# Mutations in a minibinder designed against proline iminopeptidase

The target is proline iminopeptidase from Pseudomonadota.

Target sequence: MRGTEIRIRSGDIELFGSIAGDESLPLMICLHGGRGTESHAGEFEIFRPFVDRFRVVAYDQRGCGKSPLGADVSPKIMVDDLENVRRQLCGNRPAVVIGFSYGGMIAMLHALRYPDDVSYLITIGSPLSHEFEELALAEFDRRHEKDAPAASRAMIERQLRHGFDNELQWRICKFAMRGLYRPGISPDEALASTMDLTSSINIEAHKRLWMGKDYDVRLHLPKLKPKLLAISGELDWLVPPISSGELLSILPGARCLIVPHVGHSAHYAARDMVLKGIKAFLGA

Starting binder sequence: MKYKRYSSEEYKKLSVEELEEILNEVKSIFRSKTDPKSRKWAKQELYLELQMYTNKYEDLKDEMSEEERERLKRLIKEIEELIEE

Folding the sequences together gives this model.
Amino acid sequence: MRGTEIRIRSGDIELFGSIAGDESLPLMICLHGGRGTESHAGEFEIFRPFVDRFRVVAYDQRGCGKSPLGADVSPKIMVDDLENVRRQLCGNRPAVVIGFSYGGMIAMLHALRYPDDVSYLITIGSPLSHEFEELALAEFDRRHEKDAPAASRAMIERQLRHGFDNELQWRICKFAMRGLYRPGISPDEALASTMDLTSSINIEAHKRLWMGKDYDVRLHLPKLKPKLLAISGELDWLVPPISSGELLSILPGARCLIVPHVGHSAHYAARDMVLKGIKAFLGA
Amino acid sequence: MKYKRYSSEEYKKLSVEELEEILNEVKSIFRSKTDPKSRKWAKQELYLELQMYTNKYEDLKDEMSEEERERLKRLIKEIEELIEE
């Protein structure tokens, strides 16, 4: 089923997105990754096959895609955007929430703040705390000669932390780092992805949405009410398999799916395995 | 080799004998760690192994012989006990 464009008022802005599926079905909300650099379209396309069981929605988070940043920007506001979308689309019923990377960080914070509003929580490549930045730098040191010979620690810090001065700098760094995100990517593919001018960065959004030391859900995970499926690629440099071990040590009831041979964007690289894992988790 | 061991799909293809060999290696590594940071890391590995072995059992127990089921249950118990060390 093709999707329909949707706009949802949330505070001082209107969130742009796509929605599909029967209005009577339970809601599934998909959050894209990135900070000021992504949009909902990819996640919507990936997860739209769930319209046989769910009303599927994905939206551009604040400062991303076609959604403006607005005047007040914080993790709390991003979490409230998710809750506003859920409430407006399905009222008092809980939703299934799928979050990728940064979107999964928001999804976890949302499920902790609004525990009755999430029926199932699914994350893909989503860190548990700000400590992932140091783990990623260590993983870069280990893999940089093979996977990202043109990248530096300073470029990594710009991407993960305090941001870029302009879009050109971001694109050069994006090219240099592509092999960390997609191990085995050819230089030609990395160049093509960097030169895709339908992709852009909101510099202010990227800087302002960095959570820094304030992001740490680990002490709160034992209170998480919905069942959690955490998905990551075997070769994810931001959320390597040991991070799933950390999650399980804190929340043994969680389910983890480690997708073999793929990097950070496991749902793009191994869509069928990811969809199968989610279907099994939701109870076909 | 750790990469294959972290995938539920790949663990489901491994024999119980192969899973026991993996666990013996994991036990040796875990028990060799004495400083607090290394032991914390090693426990995180044990939790991941526990999930992989448990997923195999729960998803495939009806396709296993009684001997295979009992042997796998013992391996799961071993991992649980290791975590408590």

All structures and effects on binding described here are computed predictions, and none has been confirmed by experiment.

## E10M/Q44I

In the starting binder, E10 in helix 1 rests against target P260, and Q44 in helix 3 lies across target I242, G245 and E246. When E10M/Q44I is introduced, predicted binding is greatly weakened. The mutant has no reliable placement on the target, and the loss cannot be assigned to either mutation. The starting sequence remains the working design.

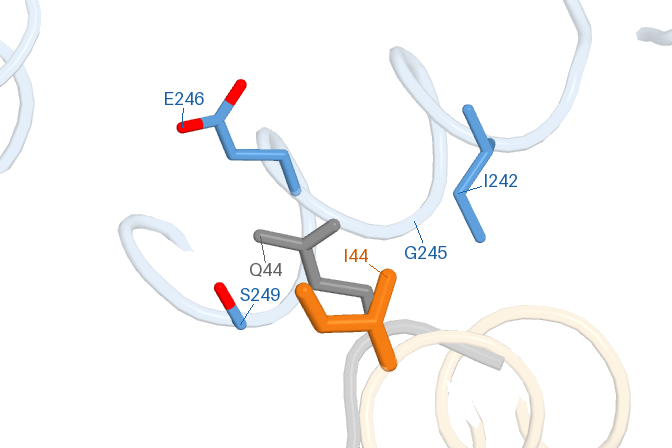
Q44I beside target I242, G245, E246 and S249, with the old side chain in gray, the new one in orange and target residues in blue. Each close-up shows one of several predicted models, with close polar atoms joined by dashes; the discussion ignores those that don't recur across predictions.

## E45V

Binder E45, in helix 3, contacts target I242. For this binder, E45V is predicted to be roughly binding-neutral. Valine only grazes I242, while binder S8 gains a backbone hydrogen bond with target I258. The negative charge at position 45 therefore seems dispensable. The mutation is not kept.

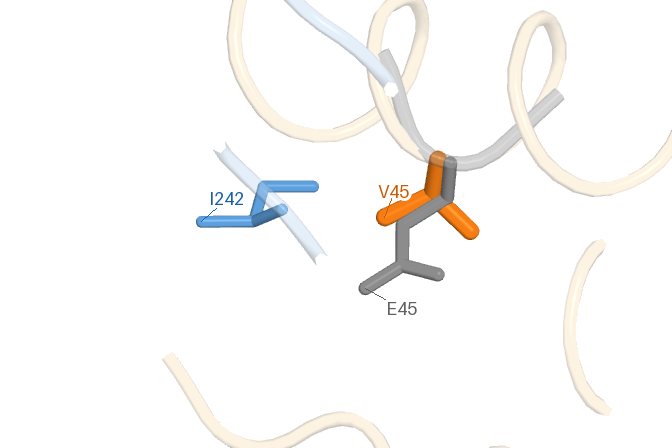
E45V beside target I242.

## L48A/Q51Y

In helix 3, L48 contacts target P241 and I258. Binder Q51 lies against target L248 and R255 and hydrogen-bonds to the backbone of A254 and C256. Judged against the working design, L48A/Q51Y confers sharply diminished predicted binding, with no dependable pose. Alanine removes hydrophobic surface and tyrosine cannot reproduce the glutamine amide's bonding geometry, so either could be responsible. Both are discarded.

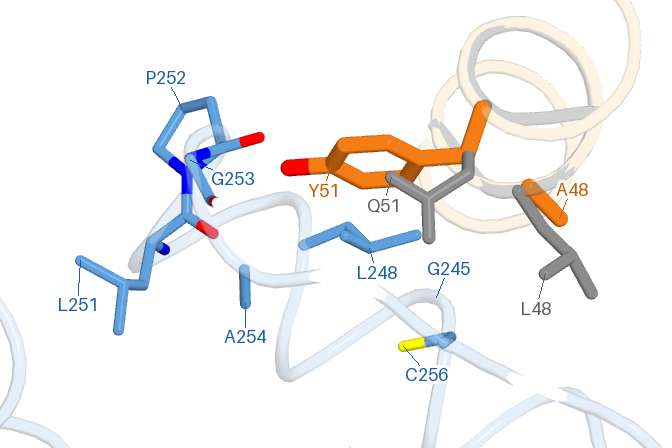
L48A/Q51Y laid onto the earlier design's pose, near target residues including L248, A254 and C256.

## S8T/N55Q

Binder S8, in helix 1, makes marginal contact with target C256, as does N55, in helix 3, with target R255 and C256. The computed effect of S8T/N55Q on binding is favorable. T8 sits against target L257 and hydrogen-bonds to the backbone of I258, including through its own backbone. Q55 stays peripheral, and binder L48 loses contact with target I258. Threonine's hydroxyl and methyl groups plausibly suit this target strand, although the two mutations are not tested apart. Both enter the working design.

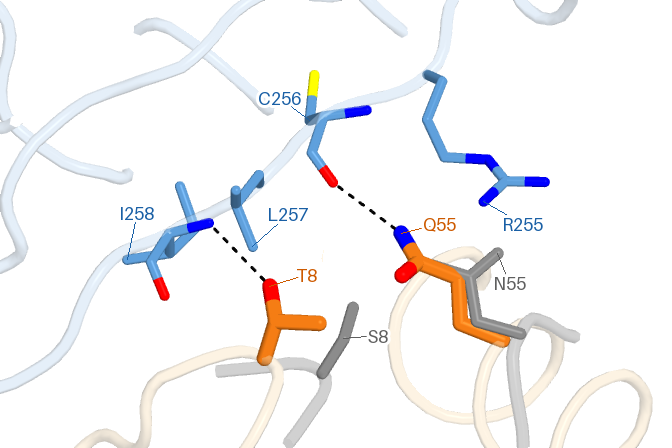
S8T/N55Q beside target R255, C256, L257 and I258.

## E10Q/Y47I

Binder E10 now sits near the similarly charged target E234, and Y47 in helix 3 covers target L248 and S249. When E10Q/Y47I is introduced into the working design, modelled binding falls steeply and no clear pose emerges. Losing the broad aromatic ring may outweigh any relief of charge repulsion, but the pairing leaves this uncertain. Neither mutation is retained.

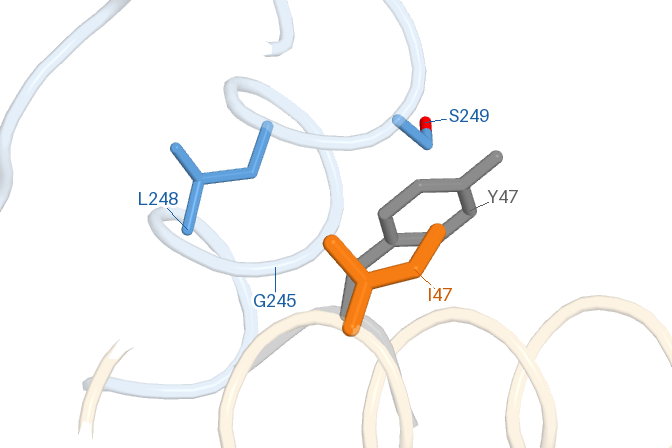
Y47I beside target G245, L248 and S249.

## Q44L/Q51I

Binder Q44 contacts target G245 and E246. Q51 touches target L248, R255 and C256 while hydrogen-bonding to the backbone of A254 and C256. For this binder, Q44L/Q51I is predicted to hinder binding severely. The mutant cannot be placed with confidence. Isoleucine has no side-chain group to bond with the target backbone, and branched leucine may fit poorly against the target helix. The working design is unchanged.

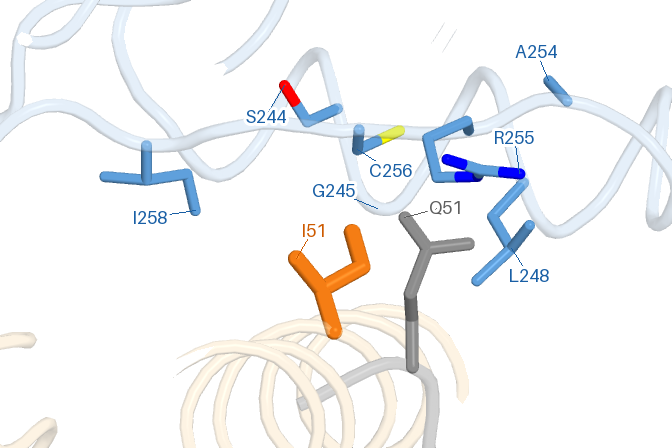
Q51I among target residues including L248, A254, R255 and C256.

## S7T/Y47L

Binder S7, in the loop before helix 1, contacts target I258 and P260, while Y47 meets target L248 and S249. Judged against the working design, S7T/Y47L confers much weaker predicted binding and is dropped. The binding arrangement is unresolved. A second loss with an aliphatic residue at position 47 suggests that tyrosine matters, though each case includes another mutation.

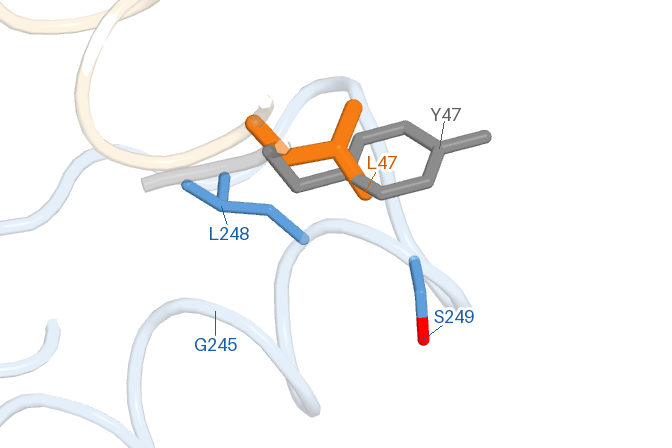
Y47L beside target G245, L248 and S249.

## Q44M/L48P

Binder Q44 lies against target G245 and E246, and L48, one helical turn along, against target P241. The predicted effect of Q44M/L48P on binding is strongly unfavorable, leaving no trustworthy pose. Proline lacks the backbone NH used in helical hydrogen bonding and probably distorts helix 3, although methionine may also contribute. The pair is set aside.

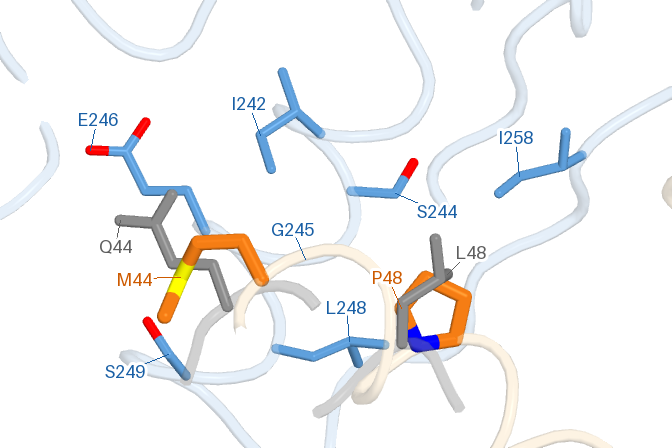
Q44M/L48P among target residues including I242, G245, E246 and I258.

## E45D

Binder E45 rests on target I242, and aspartate shortens it by one methylene while keeping the charge. When E45D is introduced into the working design, predicted binding is greatly weakened. D45 only brushes I242, and binder Q55 gains a hydrogen bond to target R255. These contacts do not explain the loss, since valine also loosens the I242 contact without a clear penalty. The working design keeps E45.

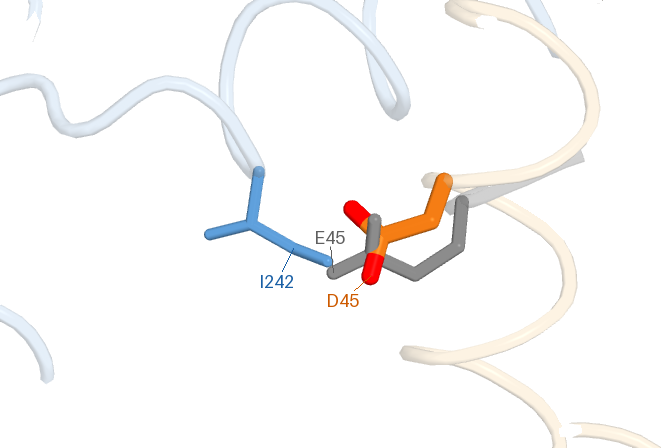
E45D beside target I242.

## S15T/Q44L

Binder S15 is a loop residue with no consistent target contact, whereas Q44 touches target G245 and E246. For this binder, S15T/Q44L is expected to hinder binding greatly, and no reliable complex is obtained. Position 44 is the likelier cause because it lies in the interface, where leucine may crowd the target helix. Neither mutation is carried forward.

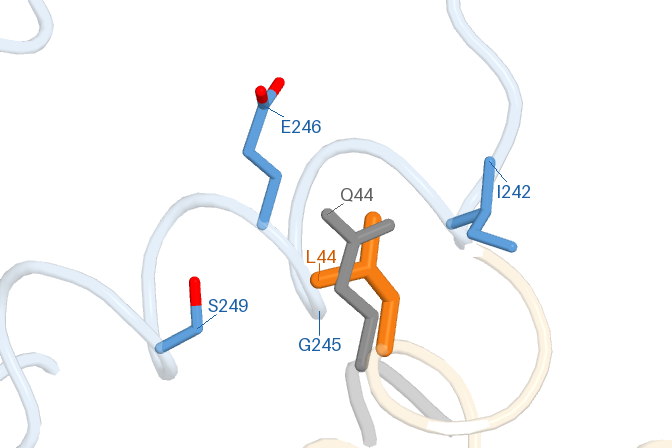
Q44L beside target I242, G245, E246 and S249.

## E45D/Q55I

Binder E45 contacts target I242, and Q55 just reaches target R255 and C256. Judged against the working design, E45D/Q55I confers far poorer computed binding, with an uncertain pose. E45D alone already produces a large loss in this background, so little can be inferred about isoleucine. The mutant is not adopted.

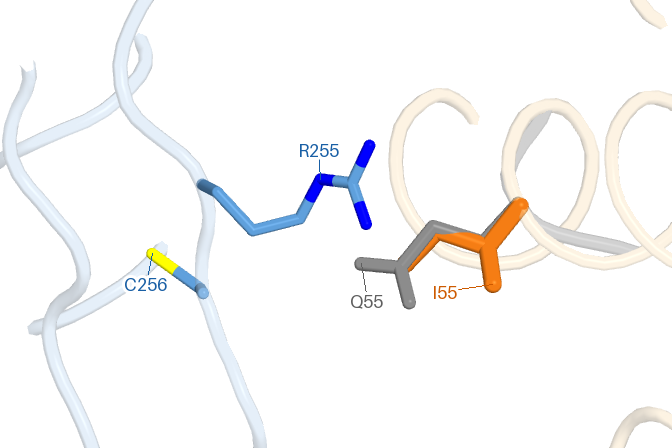
Q55I laid onto the earlier design's pose, beside target R255 and C256.

## S7K/E45Q

Binder S7 lies against target I258 and P260, and E45 against target I242. The modelled effect of S7K/E45Q on binding is unfavorable. K7 keeps the P260 contact and forms a salt bridge with target E234 but leaves I258, while Q45 scarcely reaches I242. Binder R5 approaches the similarly charged target R142, and binder L48 loses target P241. Lost packing and added repulsion may outweigh the salt bridge. The working design stands.

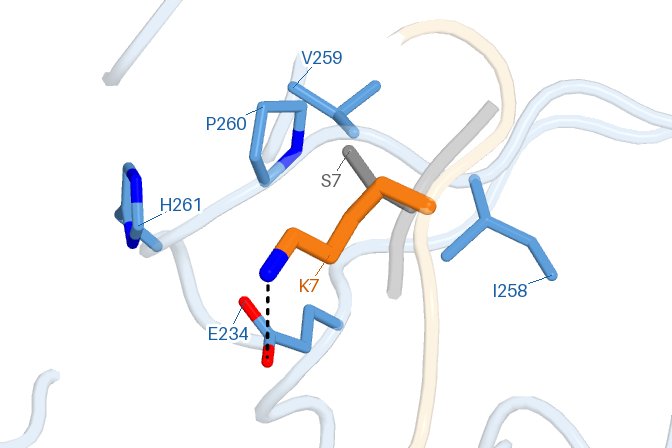
S7K among target residues including E234, I258 and P260.

## L48I

Binder L48 contacts target P241, and isoleucine moves its branch point nearer the backbone. When L48I is introduced into the working design, predicted binding is essentially unchanged. I48 settles against target I242 and G245 instead, suggesting that a hydrophobic residue of equal size can find comparable packing nearby. Leucine is retained.

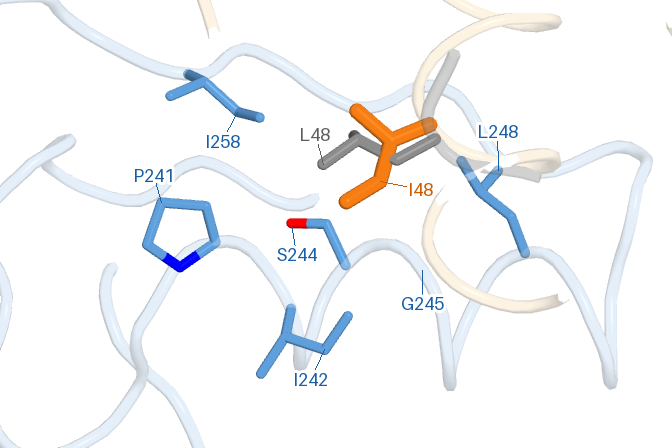
L48I among target residues including P241, I242 and G245.

## Q44A/E45D

Binder Q44 contacts target G245 and E246, and its neighbor E45 contacts target I242. For this binder, Q44A/E45D is predicted to help binding greatly. A44 fits against target I242 and G245, and D45 contacts I242. Binder K4 and Y6 gain contacts with target H261 and P241, respectively, and binder K40 forms a salt bridge with target E246.

This mutant differs from the E45D single mutant only by Q44A, so alanine accounts for the reversal, at least alongside D45. Its small methyl group probably lets helix 3 approach target G245, which has no side chain. Both mutations join the working design.

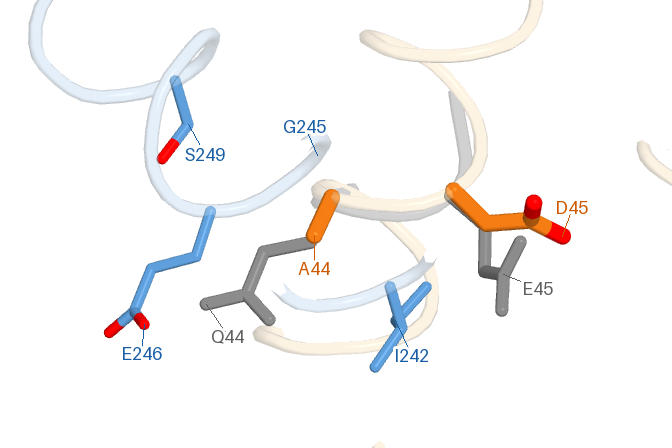
Q44A/E45D beside target I242, G245, E246 and S249.

## R5Y

Binder R5, in the N-terminal loop, makes only glancing contact with target E234. Judged against the working design, R5Y confers improved predicted binding. Y5 lies against target P241 and I242, a nonpolar patch that probably suits an aromatic ring better than a charged side chain. Binder M1 and S7 gain contacts with target I242 and I258, respectively, while binder E10 again nears target E234. Binder K4, Y6 and Q51 lose their respective packing against target H261, P241 and C256. R5Y is kept.

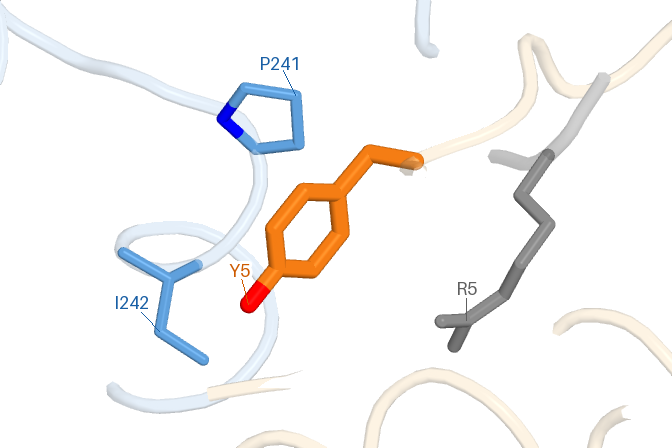
R5Y beside target P241 and I242.

## The resulting design

The best design carries R5Y/S8T/Q44A/E45D/N55Q. Its interface is confidently modelled, and its predicted binding is far better than that of the starting binder.

Final binder sequence: MKYKYYSTEEYKKLSVEELEEILNEVKSIFRSKTDPKSRKWAKADLYLELQMYTQKYEDLKDEMSEEERERLKRLIKEIEELIEE

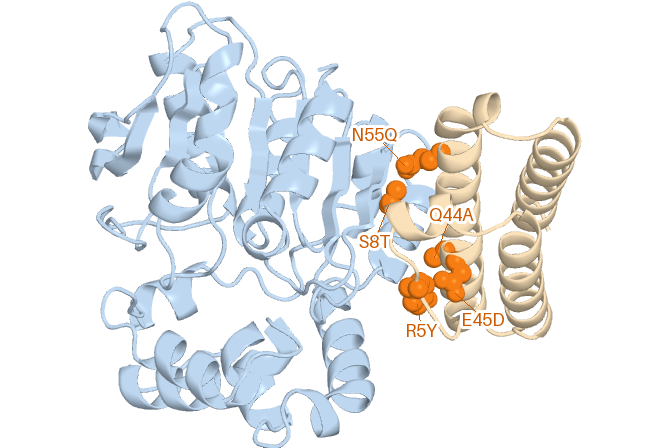
The whole final complex, with the target in pale blue, the binder in pale orange and side chains that differ from the start as orange spheres.

The predictions favor a binder that covers the target helix around P241 to S249 and hydrogen-bonds to the neighboring backbone from A254 to I258. Against the helix, they favor a small residue at binder position 44 (alanine, tested with D45), tyrosine at 5, leucine or isoleucine at 48, and probably tyrosine at 47. Along the target backbone, they favor polar groups, supplied by binder T8, Q51 and Q55, although none is tested alone. Binder W41 adds hydrophobic packing, and K37 and K40 form salt bridges with target glutamates, but these positions are never varied.

The predictions argue against larger hydrophobic residues at binder position 44, aliphatic replacements for Y47, alanine or proline at 48, and loss of the Q51 amide, with the caveat that all come from double mutants. They also disfavor D45 while Q44 remains, and suggest that a new salt bridge need not repay lost packing on this target.